Engineer: The target is a DUF4375 domain-containing protein from Bacteroidota.

Target sequence: MKKEELIANIQSAFKDVKLEDGIGLWEAQGIDDYADAKTMLELRKKDERENWNAISYKDISLCASSLSFFDAKGMRFCLPKFLIFDILEQQVVDGTEFYSVDVLFTLGYNLDKEYQKRRFSLLDKTQKESITYYLKYKLNAIENRYEKYSADYGSSLDAVCEDPEYFNLYKILNEWEEILRKDK

Starting minibinder: REALMELFEAVIEAFRAFEEAAQELDEEDDEDDDDDDDDERRRRRKEREVRRAYREFRRRYRRYWRALERS

Backbone model:
Amino acid sequence: MKKEELIANIQSAFKDVKLEDGIGLWEAQGIDDYADAKTMLELRKKDERENWNAISYKDISLCASSLSFFDAKGMRFCLPKFLIFDILEQQVVDGTEFYSVDVLFTLGYNLDKEYQKRRFSLLDKTQKESITYYLKYKLNAIENRYEKYSADYGSSLDAVCEDPEYFNLYKILNEWEEILRKDK
Amino acid sequence: REALMELFEAVIEAFRAFEEAAQELDEEDDEDDDDDDDDERRRRRKEREVRRAYREFRRRYRRYWRALERS
Repeated sequence: MKKEELIANIQSAFKDVKLEDGIGLWEAQGIDDYADAKTMLELRKKDERENWNAISYKDISLCASSLSFFDAKGMRFCLPKFLIFDILEQQVVDGTEFYSVDVLFTLGYNLDKEYQKRRFSLLDKTQKESITYYLKYKLNAIENRYEKYSADYGSSLDAVCEDPEYFNLYKILNEWEEILRKDK
Repeated sequence: REALMELFEAVIEAFRAFEEAAQELDEEDDEDDDDDDDDERRRRRKEREVRRAYREFRRRYRRYWRALERS
């Protein structure tokens, strides 16, 4: 799947998702920052709740910890923007470059634990499928890099097996495919 | 050449540090228990450490690939 097709798939899979009463981007960051009750209320008021596309890439870059503190509604609402940002890798906002935040850690860490199962529990089948398409895209991107530079290394596919990101992605993909197989 | 090897070795080092931190946290999470505030704060602090190690790995990984693309 090409970059633009994957982004369109994510847009479609998460179309019209709302944050509702969930923990949004700024509120989640405040939890990691141990913000007091007054500050937490202000952070909650800052959060976009209706259109996840309106979450800016700058704000995501400022909220690097939020992926660890979303509740189920917050994860469903904010995740698509984090995926798209990672596919794009960087964005320029007002002349400043912002790099994507680590979404792969959240997608793969402790998936067997109840707190992670709960945070992903509101994703439907189509939304989970979009995560697998994202993971396959990232795997293919690594394969293409090694293929492009294979003359420098003498073997493109064997060098891929030594890449720690590739191994990590493959493991995460297998876990999400198992989640989908068990889904009804 | 030699610089690329050093960058890749730094990537591997950071990935191993992440794996060790993640394993240590996973072993502590398997101890039972109470959902009191101190246990939750300890878990969040340890998850923060694992996230930091992963981000360091990602930084070194991007540096390696940029250097490779320029060579």

Analyst: All structures and outcomes here are computed, not measured, and real binding may differ.

Engineer: What do R51Y and Y54I do? On the binder's second helix, R51 contacts target D32, S65, S68 and F105, while Y54 rests against target D102 and F105.

Analyst: The variant is predicted to bind about the same, so the starting design stays. Y51 loses the salt bridge to D32 but hydrogen-bonds to S68, and I54 keeps the tyrosine's partners. New hydrogen bonds from the first helix may compensate.

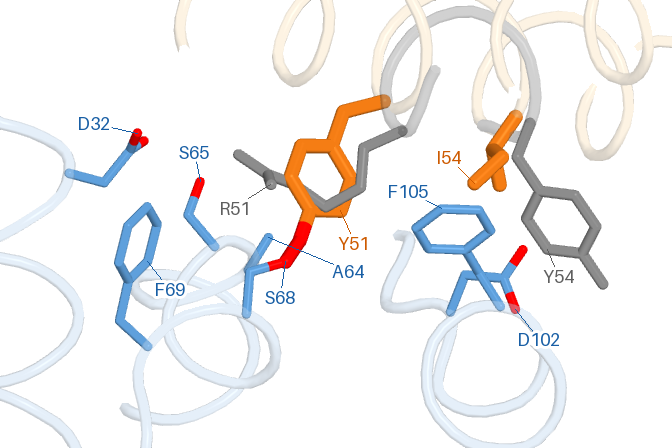
R51Y and Y54I near target D32, S68, D102 and F105, with old side chains gray, new ones orange and target residues blue. Only one of the repeated predictions is pictured each time, with dashes for its possible hydrogen bonds; only those that persist from model to model count as bonds in the text.

Engineer: And W65K, further along the second helix? The tryptophan lies against target R145 and Y146.

Analyst: It is predicted to bind better and becomes the running best. K65 still touches R145, despite their like charges, and forms a salt bridge with target E89. A long, flexible chain ending in a positive charge probably suits this spot.

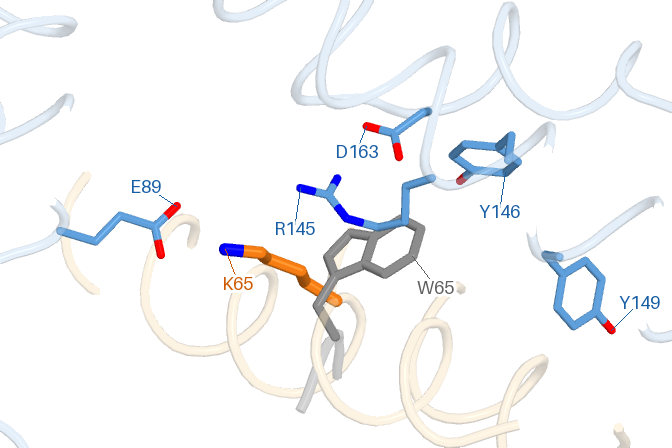
W65K with target E89, R145 and Y146.

Engineer: What about F8H, Y61R and L68Y? F8 meets target E162, D163 and P164. Y61 hydrogen-bonds to target R145 and D163, and L68 nestles against R145, Y146 and Y149.

Analyst: Predicted binding is much worse, with no reliable placement of the binder. Three interface residues change together, so none can be singled out.

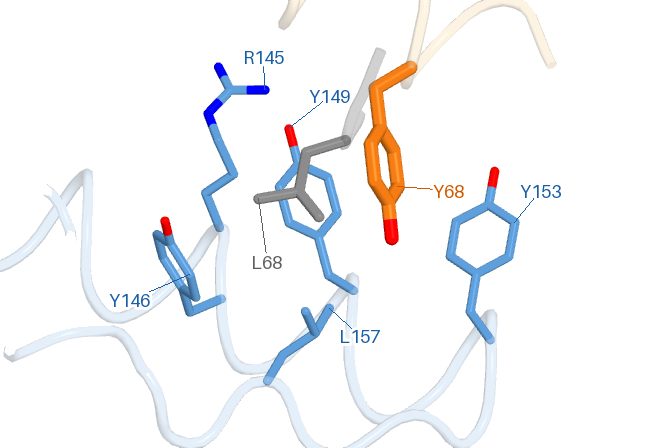
L68Y with target R145, Y146 and Y149.

Engineer: How does E40Y fare? E40 touches target Y115 and pairs with R118.

Analyst: Predicted binding is essentially unchanged, and the mutation is not kept. Y40 only grazes target S68, while binder D26 pairs with target K113. The original salt bridge seems dispensable.

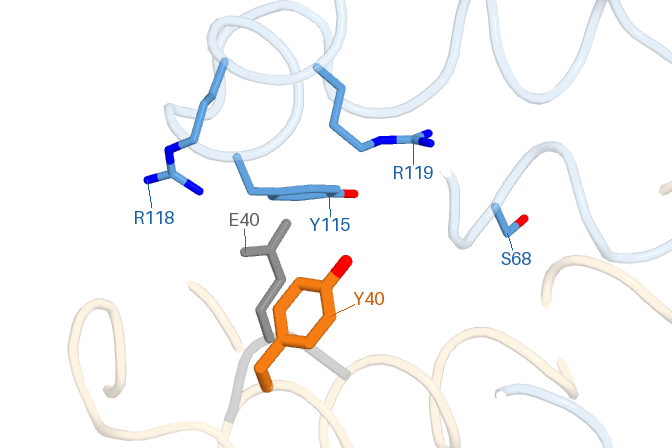
E40Y with target S68, Y115 and R118.

Engineer: Take R44E with L68I. R44 leans on target F69 and Y115, and L68 on R145, Y146 and Y149.

Analyst: This variant is predicted to bind much worse and has no dependable pose. Glutamate shortens the side chain and reverses its charge, while isoleucine branches near the backbone and may fit differently. Either could be responsible.

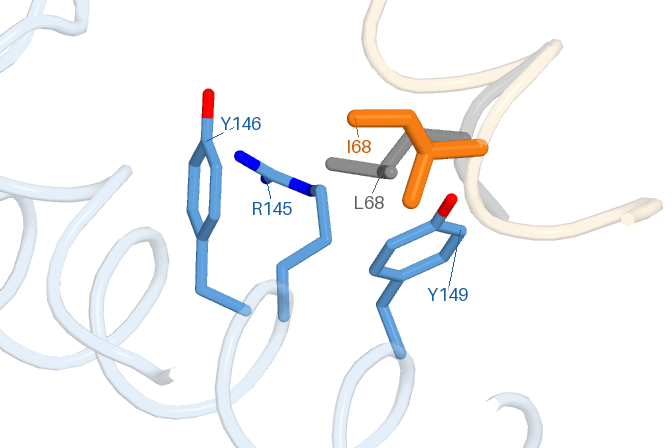
L68I, laid onto the earlier design's pose, with target R145, Y146 and Y149.

Engineer: What of F8L, I12K and D29V in the first helix? F8 touches target E162 through P164, I12 touches P164, and D29 has no lasting partner.

Analyst: Together they are predicted to bind better, and all three join the running best. K12 keeps the P164 contact and adds a salt bridge to E162. L8 merely brushes the target, and V29 makes no stable contact. The new charge pair is a plausible cause, though it is not isolated.

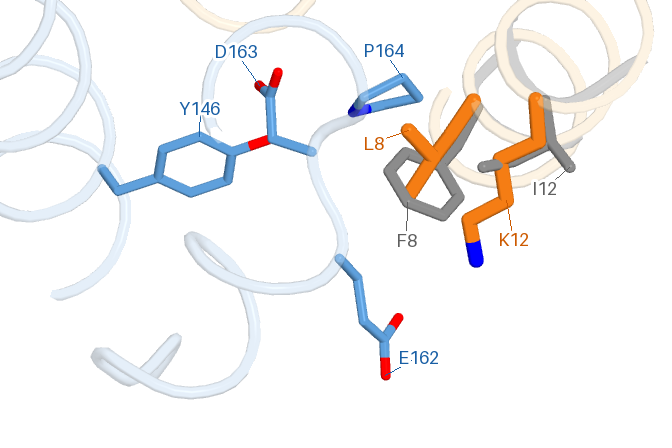
F8L and I12K with target E162, D163 and P164.

Engineer: Suppose we make V11N, K12N and K65M. V11 and K12 touch target P164, and K12 and K65 pair with target E162 and E89, respectively.

Analyst: The prediction is much worse binding, with the binder repositioned. N11 leaves the target, while N12 still touches P164 and M65 touches R145. Neither can form a salt bridge, which may explain part of the decline.

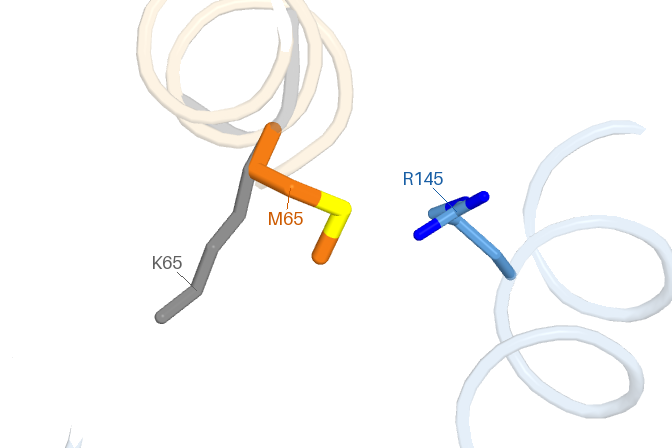
K65M beside target R145, with the old binder laid onto the new pose.

Engineer: And Y64R with K65P? Y64 sits against target Y146 and hydrogen-bonds to it, while K65 contacts E89 and R145.

Analyst: The pair is predicted to bind much worse. The pose moves, and neither new residue holds onto the target. Proline may disrupt the helix, and arginine may be a poor substitute for the ring.

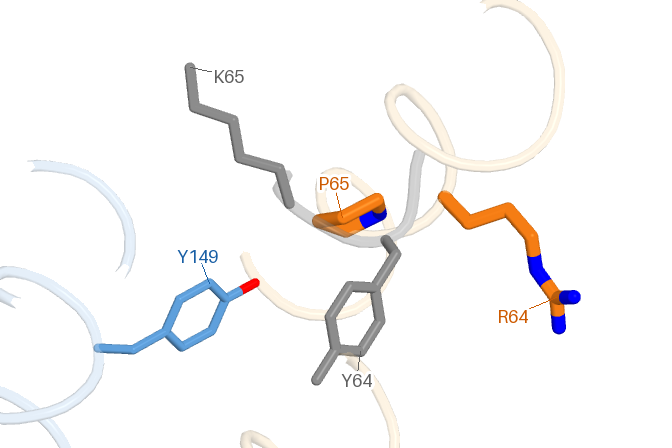
Y64R and K65P near target Y149, with the old binder laid onto the new pose.

Engineer: What happens with D34P and R58S? D34, in the binder's loop, has no consistent contact. R58 forms salt bridges with target D102 and E165.

Analyst: Predicted binding holds about level, so the running best stands. P34 skims target R118 and S58 skims S100. Binder R55 now pairs with D102, perhaps covering for the missing arginine.

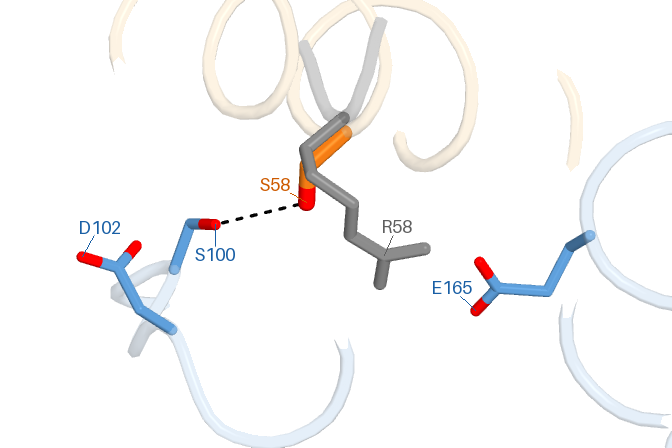
R58S with target S100, D102 and E165.

Engineer: How about F15L, R51L and E69L? F15 covers target P164, F167 and N168. R51 pairs with D32 and touches S68, F69 and F105, while E69 pairs with R145.

Analyst: This combination is predicted to bind much worse. Of those partners, L15 retains only P164, L51 only F105, and L69 touches R145 without a salt bridge. R51Y also lost the D32 pairing without an overall penalty, so the other lost contacts probably contribute.

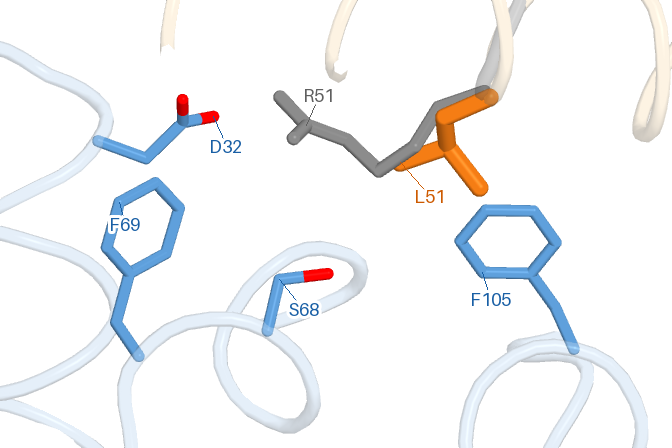
R51L with target D32, S68, F69 and F105.

Engineer: What does Y61K do alone? The tyrosine hydrogen-bonds to target R145 and D163 and lies against D163 and E165.

Analyst: The binder is predicted to bind much worse and finds no trustworthy pose. Despite the nearby acids, a positive charge apparently cannot replace the ring and its hydroxyl. That also fits the earlier variant containing Y61R.

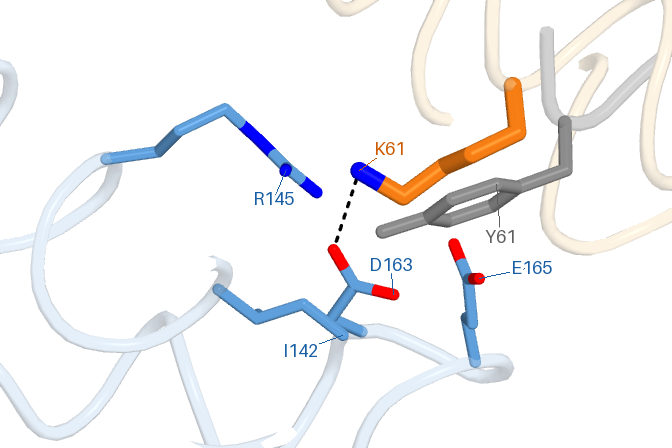
Y61K with target R145, D163 and E165.

Engineer: And Y64N, at the tyrosine that contacts target Y146?

Analyst: Much worse binding is predicted. N64 makes no lasting contact. Asparagine can hydrogen-bond but is probably too short and lacks the aromatic surface. Since R64 also lost contact, the ring likely matters.

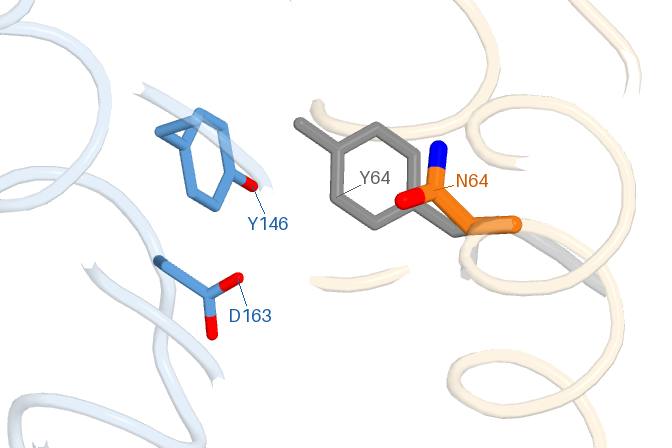
Y64N with target Y146 and D163.

Engineer: Consider F15Y, E47R and K65Q. F15 meets target P164, F167 and N168, E47 lightly touches Y109 and Y115, and K65 pairs with E89.

Analyst: They are predicted to bind worse. Y15 keeps its partners and adds a hydrogen bond to N168, but R47 is out of contact, and Q65 touches only R145. Losing the charge at 65 may contribute, though all three mutations remain suspects.

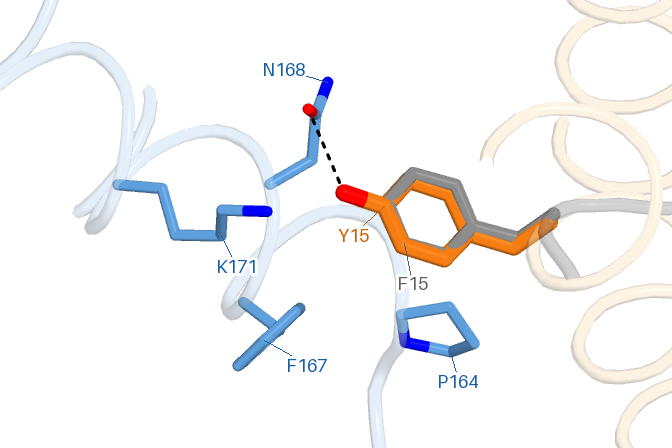
F15Y with target P164, F167 and N168.

Engineer: What about F57M? That ring sits against target P164 and E165.

Analyst: It is predicted to bind much worse. M57 makes no stable contact, and binder F15 loses P164 too. Hydrophobicity alone seems insufficient, and the rigid ring may help organize this patch.

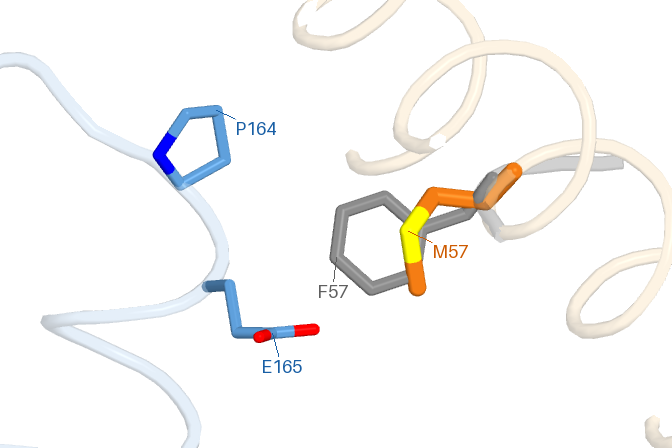
F57M with target P164 and E165.

Engineer: And L4F, D26Q and Y54W? L4 touches target Y149, and D26 grazes N110 and K113. Y54 contacts D102 and F105 and hydrogen-bonds to N168.

Analyst: Predicted binding is worse. F4 keeps Y149, Q26 rests on K113, and W54 adds L104 while moving its hydrogen bond to D102. Binder F15 loses target F167, but the contacts do not clearly explain the result.

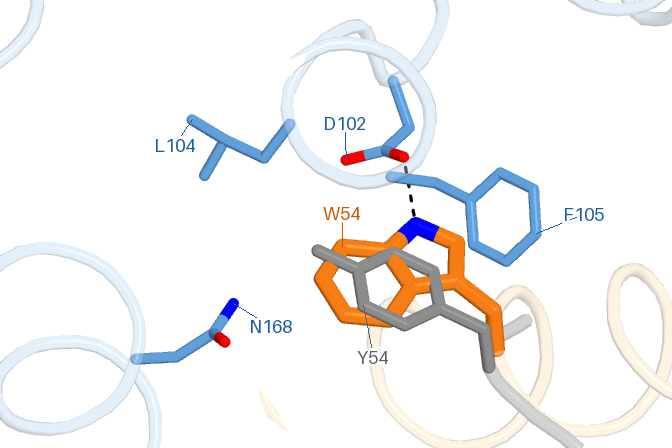
Y54W with target D102, L104, F105 and N168.

Engineer: How do V11A, F18Y and S71Q fare? V11 touches target P164, F18 touches F105, and the terminal S71 has no regular partner.

Analyst: The variant is predicted to bind better and becomes the running best. A11 gives up its contact, Y18 keeps F105, and Q71 reaches target Y153. Binder Y61 gains P164 and E69 gains Y149. A closer fit at this end may help, but no single mutation can be credited.

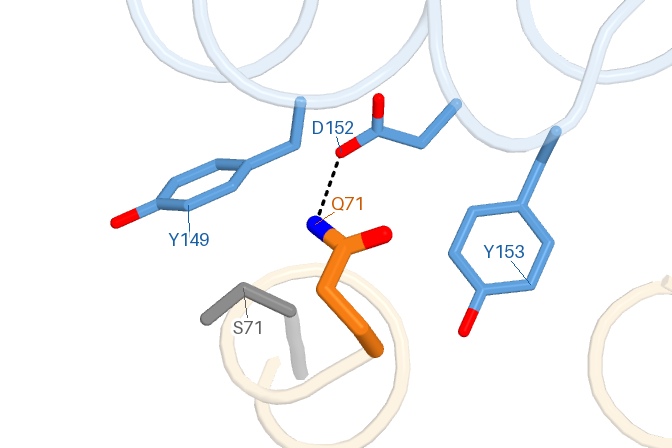
S71Q with target Y149, D152 and Y153.

Engineer: What about V50A with R58S? V50 lies against target F105 and Y109. R58 pairs with target E165 but sits near the like-charged K138.

Analyst: Better binding is predicted, and both are kept. A50 retains F105, S58 touches target V101, and binder D26 pairs with target K113. Removing the repulsion could help, but R58S gave no gain alongside D34P, so V50A or the changed background may matter.

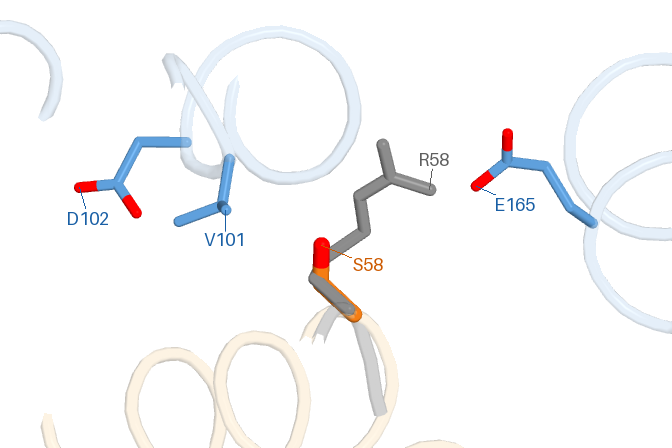
R58S with target V101, D102 and E165.

Engineer: Which design comes out on top?

Analyst: This latest one, predicted to bind much better than the start, with a confidently modelled interface. It carries F8L, V11A, I12K, F18Y, D29V, V50A, R58S, W65K and S71Q.

Final sequence: REALMELLEAAKEAFRAYEEAAQELDEEVDEDDDDDDDDERRRRRKEREARRAYREFSRRYRRYKRALERQ

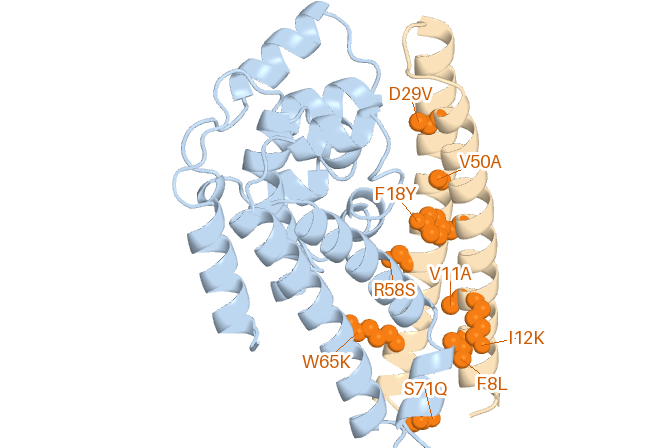
The final complex, with the target pale blue, the binder pale orange and side chains that differ from the start as orange spheres.

Engineer: So what does this target want from a binder?

Analyst: The predictions most clearly favor aromatic residues on the second helix: F57 against target P164 and E165, Y61 hydrogen-bonding to target R145 and D163, and Y64 against target Y146. Binder F15 and L68 also look worth keeping, though they only changed in combinations.

Around that core, they favor lysine at 12, beside target E162, and at 65, although its salt bridge to target E89 is absent from the final model. Binder R44, R48 and R51 engage the region around target D32, while Y18, A50 and Y54 cover target F105. Small side chains suffice at 11, 50 and 58.

They argue against trading the core rings for flexible, charged or short side chains, and probably against proline within the helix.